Biochemist: This site on alkylmercury lyase from Propionibacteriales is mostly loop and strand, with greasy side chains beside polar and charged ones. How does a binder cover the former without stripping water from the latter and leaving them unpaired?

The target is: MTIEVLHVPDCPNLIPMLDRLREVTDIPATTREVTTDAEAAARGMTGSPTLLINGVDPFALGTSGECSIACRLYRDENNQIVPAPSADQLRAALTRTTDPDESERL

The starting 72-residue minibinder is: MSLIAQVYEILEEAQQRKTGSRRRIIQELLEYLEQNKDSDDPEIIRFAISSVWSPLSSEDRERLKKIARKLP

Predicted starting complex, target first:
């Protein structure tokens, strides 16, 4: 399993994302700095930060699908705008991706 | 007018000059400010300004800096 976080330089929401990932998994997340819209499209960054688990964005339904270097916000379980997914959302995403009952459809 | 409302107005005006993902992030930040309109927490404003900083013009950035200086 791979966990990668795509981000722009000085992204204010990178640290909240990484902190919540560390709360829910011992798997180290790699970070990749993306500086252009062309690179965002090549890597699948739909705004900074974008989380990829095995190359798949588990929160893609919450986006326009447009790859860009713009800032990205997330929605919690109550549909409220938040700077990063909650720990529970990340746990669910990691379980879905590592457990064969749902993960192959991502 | 509260500081959150002042930031909201600046972002609402700026949104009309943006398209694509830059407009979308401003729309999301407007929603965030509305969610928190009754809060006194200065971190709400600091977060919104930081998140929107990149797509803003120099003029809009200066308006937001003036508001940020009023925060503790």
């Amino acid at each position: 399993m791979t966990i990668e976080v795509l981000h722009v330089p000085d992204c204010p929401n990178l640290i909240p994302m990484l902190d919540r990932l560390r709360e829910v998994t011992d798997i180290p997340a790699t970070t990749r700095e993306v500086t252009t819209d062309a690179e965002a499209a090549a890597r699948g960054m739909t705004g900074s930060p974008t989380l990829l688990i095995n190359g798949v964005d588990p929160f893609a339904l919450g986006t326009s699908g447009e790859c860009s270097i713009a800032c990205r916000l997330y929605r919690d379980e109550n549909n409220q705008i938040v700077p990063a997914p909650s720990a529970d959302q990340l746990r669910a995403a990691l379980t879905r991706t590592t457990d064969p009952d749902e993960s192959e459809r991502l | 007018m509260s500081l959150i409302a002042q930031v909201y107005e600046i972002l609402e005006e700026a949104q009309q000059r943006k398209t694509g993902s830059r407009r979308r992030i401003i729309q999301e930040l407007l929603e965030y400010l509305e969610q928190n309109k009754d809060s006194d927490d200065p971190e709400i404003i600091r977060f919104a300004i930081s998140s929107v900083w990149s797509p803003l013009s120099s003029e809009d950035r200066e308006r937001l800096k003036k508001i940020a200086r009023k925060l503790p």

Structural biologist: We can compare each variant with the baseline, the best design so far. Every structure and every verdict on binding here is computed, not measured.

Biochemist: Take Y32I with Q35M, in the binder's second helix. The start has no reliable pose, so the old contacts are unknown. Is the pair harmful or helpful?

Structural biologist: Harmful, by prediction. This variant has no reliable pose either, so contacts can't say why.

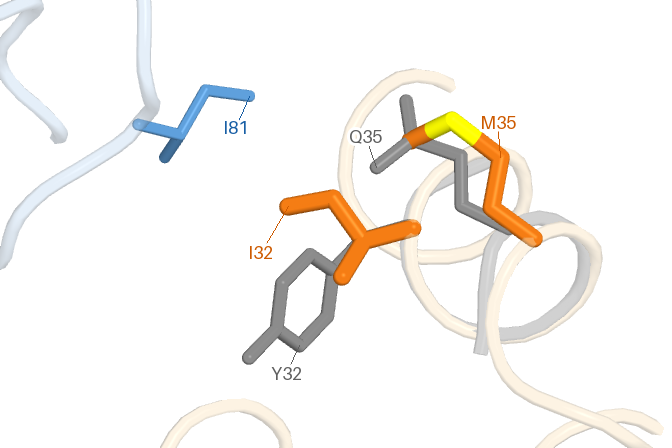
Y32I and Q35M near target Ile81, with the old binder laid onto the new pose, old side chains gray, new ones orange and target residues blue. The close-ups each come from a single predicted structure, whose polar contacts are dashed; the text follows the consensus of the predictions, so the two can differ.

Biochemist: Could F47I, in the third helix and also without known contacts, weaken the interaction?

Structural biologist: Yes, it is predicted to. The binder's placement remains uncertain, and we keep the start.

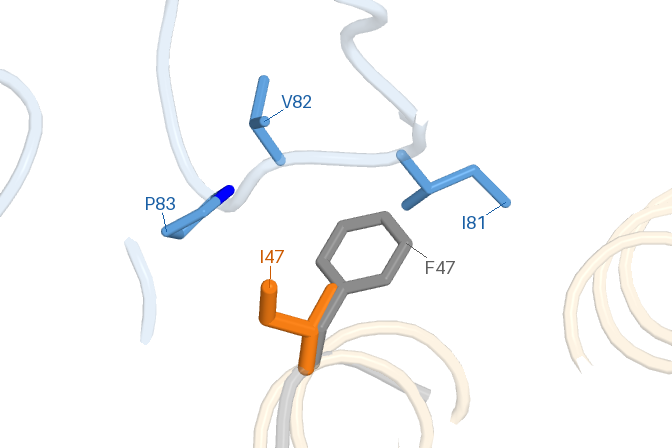
F47I near target Ile81, Val82 and Pro83, with the old binder laid onto the new pose.

Biochemist: Would E28L in helix two with S51N in helix three strengthen the grip? Again, the old partners are unknown.

Structural biologist: Yes, predicted binding strengthens greatly, and this becomes the baseline. A credible pose appears, with binder Leu28 against target Leu73 and Ile81, and binder Asn51 hydrogen-bonded to target Asn13. Matching grease to grease and amide to amide may help, but neither substitution is isolated.

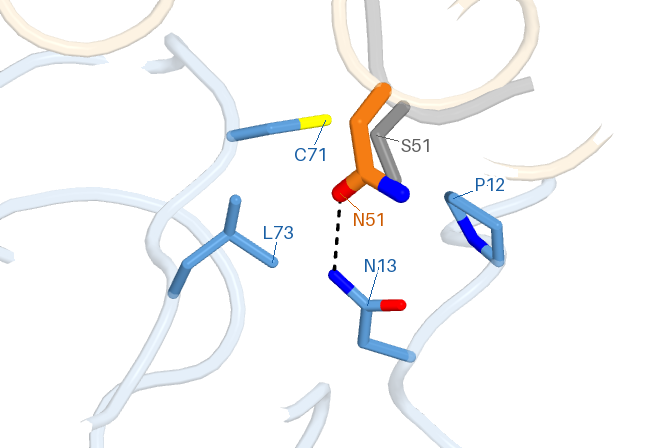
S51N with target Pro12, Asn13, Cys71 and Leu73.

Biochemist: Binder Ser50 rests on target Pro12, beside that hydrogen bond. Is S50N with N51W an upgrade or a downgrade?

Structural biologist: A large predicted downgrade, leaving no trustworthy pose. Tryptophan may be too bulky to replace the amide, though either change could be responsible.

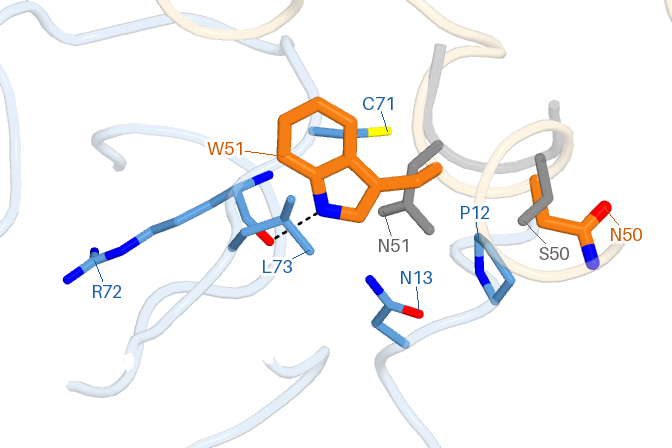
S50N and N51W with target Pro12, Asn13, Cys71, Arg72 and Leu73.

Biochemist: Ile25, in the binder's second helix, lies against target Cys71 and Leu73. In which direction does I25N push binding?

Structural biologist: Downward, in the prediction. The asparagine still touches Cys71 and hydrogen-bonds to its backbone, but loses Leu73. Binder Gln35 also gains contact with target Gln80 and hydrogen bonds to the target backbone at Asn79 and Ile81. Apparently these don't repay the lost hydrophobic packing.

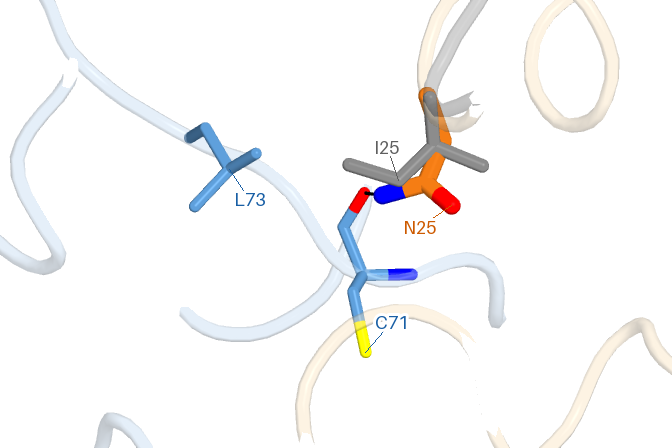
I25N with target Cys71 and Leu73.

Biochemist: On the same helix, binder Arg22 forms a salt bridge with target Asp37, and binder Tyr32 touches target Ile81. Does the variant with R22H and Y32I bind more tightly than the baseline?

Structural biologist: No, modelled binding is far weaker. Histidine trades the bridge for contact with target Ala70, while isoleucine keeps Ile81. Binder Arg24 and Leu29 lose target Ser64 and Leu73, respectively, suggesting that the pair shifts the helix.

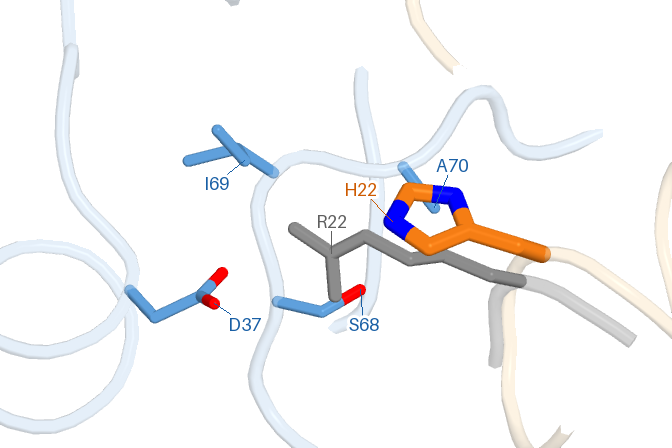
R22H with target Asp37, Ser68, Ile69 and Ala70.

Biochemist: Binder Gln35 only grazes target Asn79, Gln80 and Ile81. Does Q35Y harm or help the complex?

Structural biologist: It is predicted to help, and joins the baseline. The tyrosine settles against Gln80, perhaps because a ring offers a broader, more rigid surface. The gain comes even though binder Arg24 loses target Ser64.

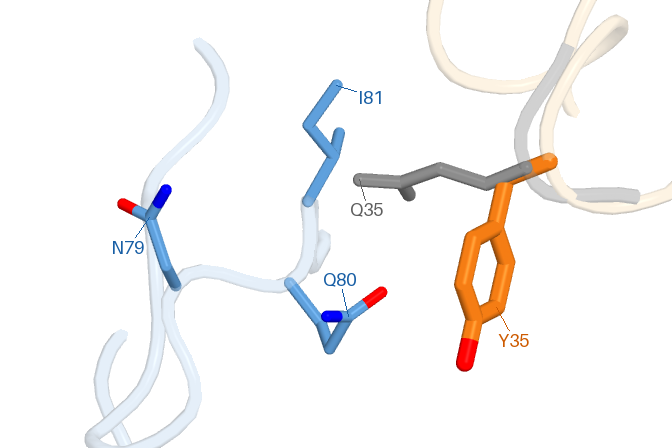
Q35Y with target Asn79, Gln80 and Ile81.

Biochemist: Binder Glu31, in helix two, forms a salt bridge with target Arg75 and leans on target Ile81. Could E31V weaken the interaction?

Structural biologist: Yes, the predicted loss is large, and the pose becomes uncertain. Valine has neither glutamate's reach nor its charge, so the bridge probably helps position the binder.

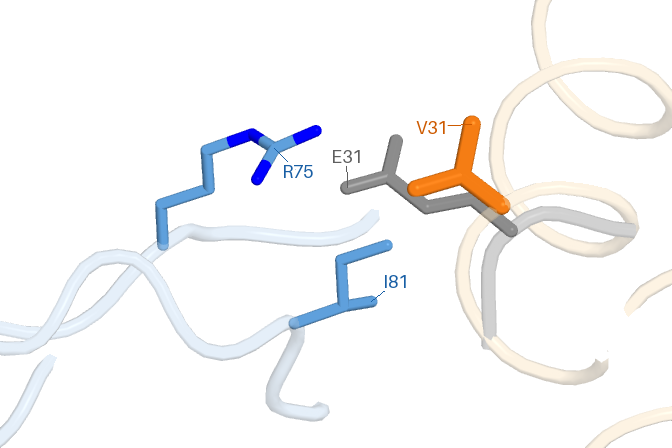
E31V with target Arg75 and Ile81.

Biochemist: Binder Ser21, early in that helix, hydrogen-bonds to target Glu66 through both backbone and side chain. Would S21D strengthen the grip, alongside E31S at the bridging glutamate?

Structural biologist: No, the computed grip is much weaker, with no dependable pose. Aspartate may repel Glu66, and serine cannot form the salt bridge, but their effects aren't separable.

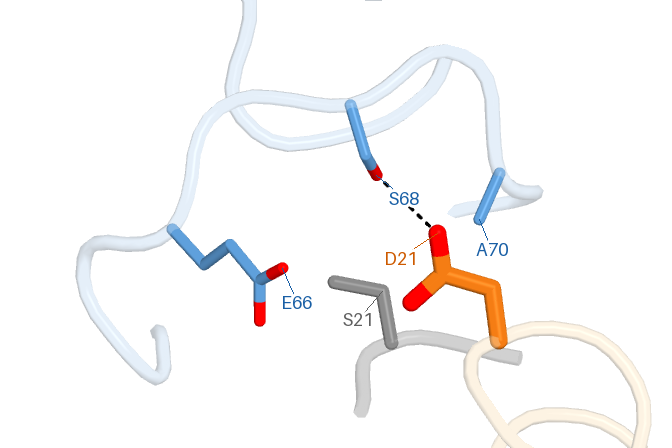
S21D with target Glu66, Ser68 and Ala70.

Biochemist: R22K keeps the positive charge that pairs with target Asp37. Upgrade or downgrade?

Structural biologist: A predicted downgrade. Lysine finds no lasting partner, so charge alone seems insufficient without arginine's reach and forked hydrogen-bonding group.

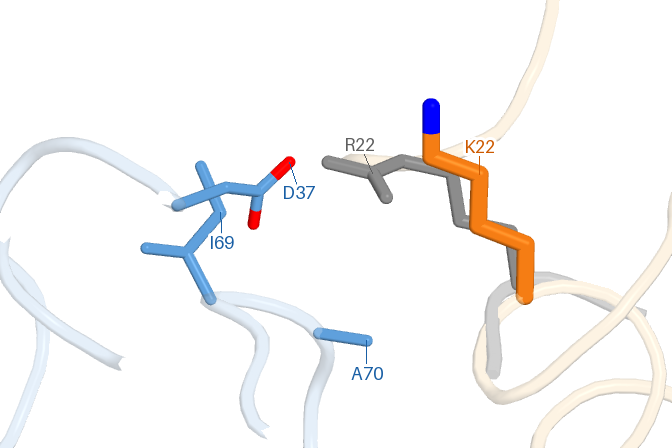
R22K with target Asp37, Ile69 and Ala70.

Biochemist: Back to binder Ile25, against target Cys71 and Leu73. Which way does I25M move binding?

Structural biologist: Downward, as modelled. Methionine keeps Cys71 but, like asparagine, loses Leu73. Shape appears to matter as well as greasiness.

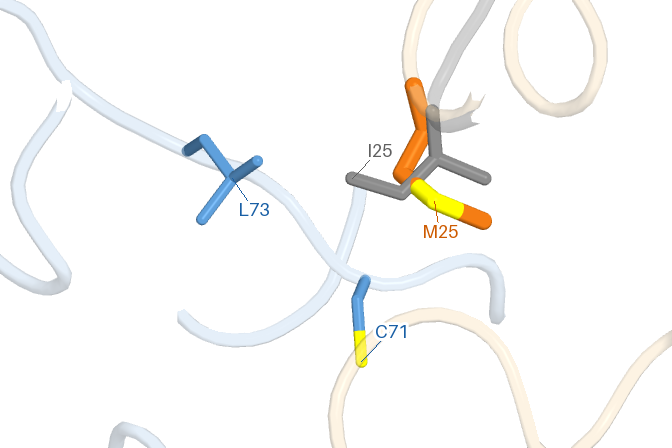
I25M with target Cys71 and Leu73.

Biochemist: Binder Leu28 covers target Leu73 and Ile81, and binder Ser50 meets target Pro12. Does L28D with S50W bind more tightly?

Structural biologist: No, predicted binding is far weaker. Aspartate keeps Ile81 and gains a salt bridge to target Arg75 but loses Leu73, while tryptophan stays on Pro12. The aspartate may be too short, or the tryptophan too large.

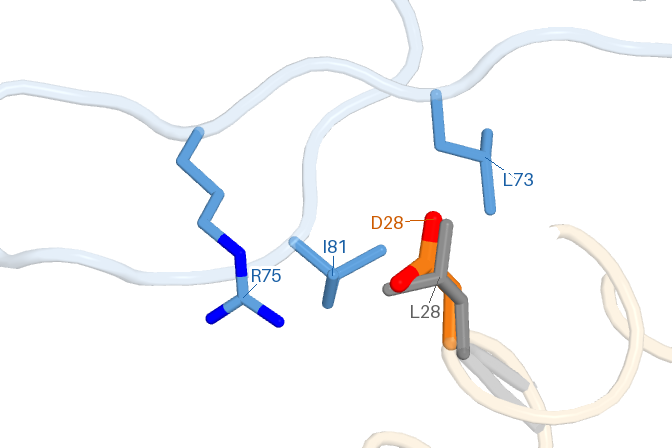
L28D with target Leu73, Arg75 and Ile81.

Biochemist: Is R22H with I25V harmful or helpful? The old arginine pairs with target Asp37, and the isoleucine touches target Cys71 and Leu73.

Structural biologist: Helpful, by prediction, and both enter the baseline. Histidine lies against target Ala70, so the Asp37 bridge is dispensable here. Valine keeps both contacts, plausibly because it shares isoleucine's beta branch. R22H fares badly alongside Y32I, so its own contribution is unclear.

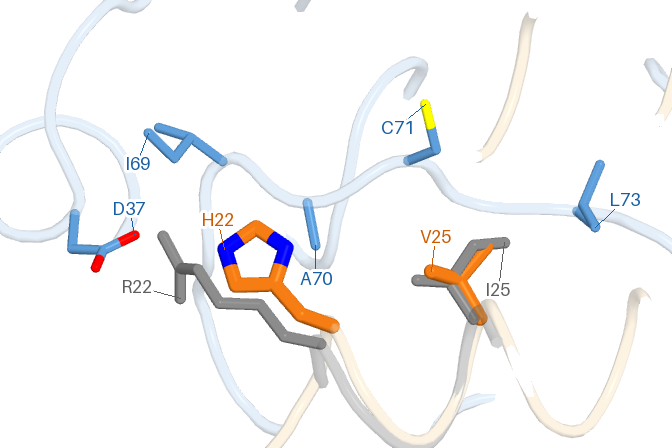
R22H and I25V with target Asp37, Ile69, Ala70, Cys71 and Leu73.

Biochemist: Could S21G weaken things, at the serine bonded to target Glu66?

Structural biologist: Unlikely; predicted binding stays similar, and the baseline keeps serine. Glycine merely brushes target Ser68 and Ala70. The lost hydrogen bonds may be worth little because water competes for them.

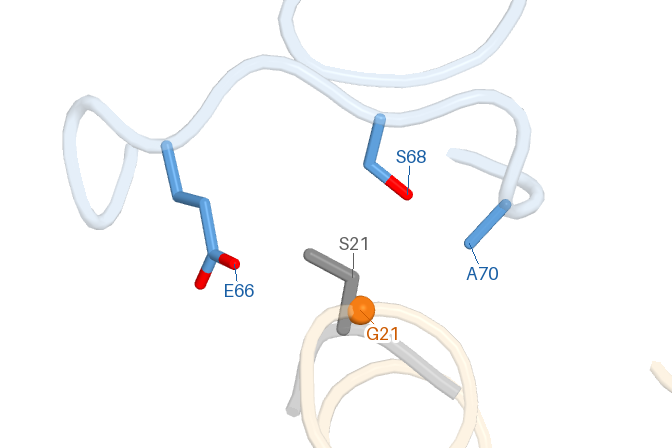
S21G with target Glu66, Ser68 and Ala70.

Biochemist: Binder Pro55, in helix three, has no consistent contact with the target. Would P55S strengthen the grip?

Structural biologist: Yes, it is expected to, and it is carried forward. Serine has no regular partner either, so contacts don't explain this. Replacing proline restores a backbone NH, which might steady the helix.

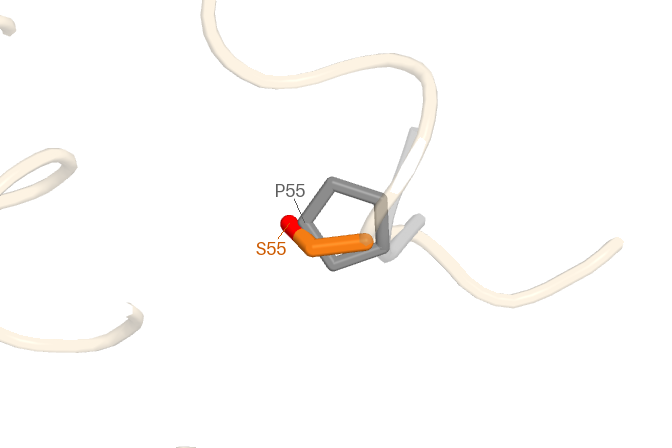
P55S, with no target residue close enough to draw.

Biochemist: Binder Leu28 touches target Leu73 and Ile81, and binder Tyr35 touches target Gln80. Is L28E with Y35A an upgrade or a downgrade?

Structural biologist: Neither; the prediction is a sideways move, and the baseline stands. Glutamate keeps both contacts, probably through its methylenes, which reach further than aspartate's single one. Alanine loses Gln80, and binder Glu31 slips off Ile81. Neither leucine nor tyrosine looks essential, though the substitutions could offset each other.

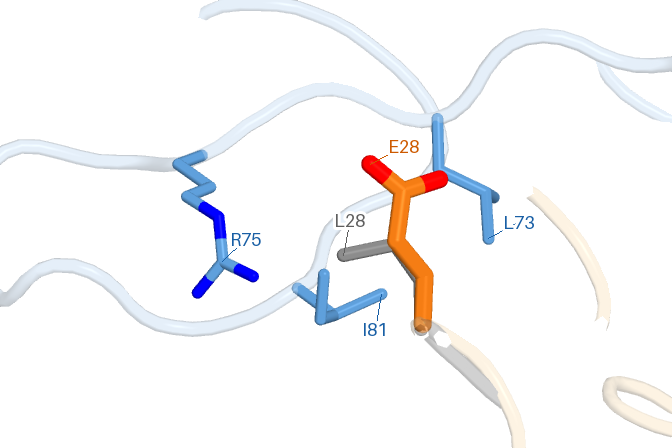
L28E with target Leu73, Arg75 and Ile81.

Biochemist: Which design comes out best?

Structural biologist: The one carrying R22H, I25V, E28L, Q35Y, S51N and P55S. It has a confidently modelled interface and is predicted to bind far better than the start.

Its sequence is: MSLIAQVYEILEEAQQRKTGSHRRVIQLLLEYLEYNKDSDDPEIIRFAISNVWSSLSSEDRERLKKIARKLP

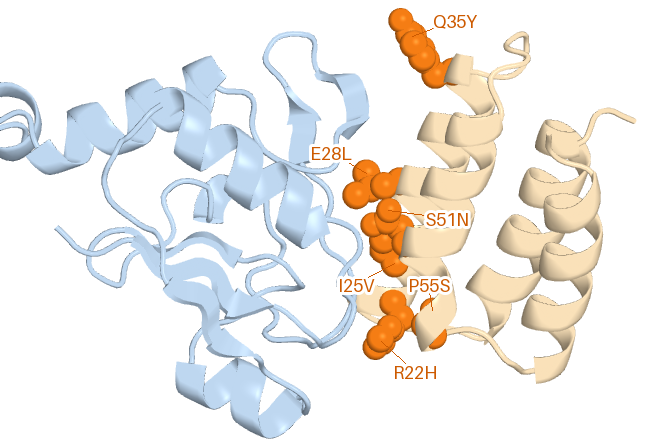
The final complex, with the target pale blue, the binder pale orange and side chains that differ from the start as orange spheres.

Biochemist: So what does this target want from a binder?

Structural biologist: The predictions favor a helix laying nonpolar surface across target Cys71, Leu73 and Ile81. On the binder, that means beta-branched valine or isoleucine at 25 and a side chain at 28 long enough to reach Leu73, supported by Leu29 and Tyr32. From helix three, binder Phe47 covers target Leu73 and Pro83.

Around that patch, they favor binder Glu31 paired with target Arg75, binder Asn51 bonded to target Asn13, and a small Ser50 against target Pro12. The binder's His22 works alongside Val25, tyrosine beats glutamine at 35, and serine beats proline at 55, while the hydrogen bonds from Ser21 seem optional.

They disfavor removing the charge at binder position 31, losing the Leu73 contact from 25, lysine at 22 and isoleucine at 47. Tryptophan at 50 or 51, aspartate at 21 or 28, and isoleucine at 32 are suspect too, although each appears only in paired substitutions.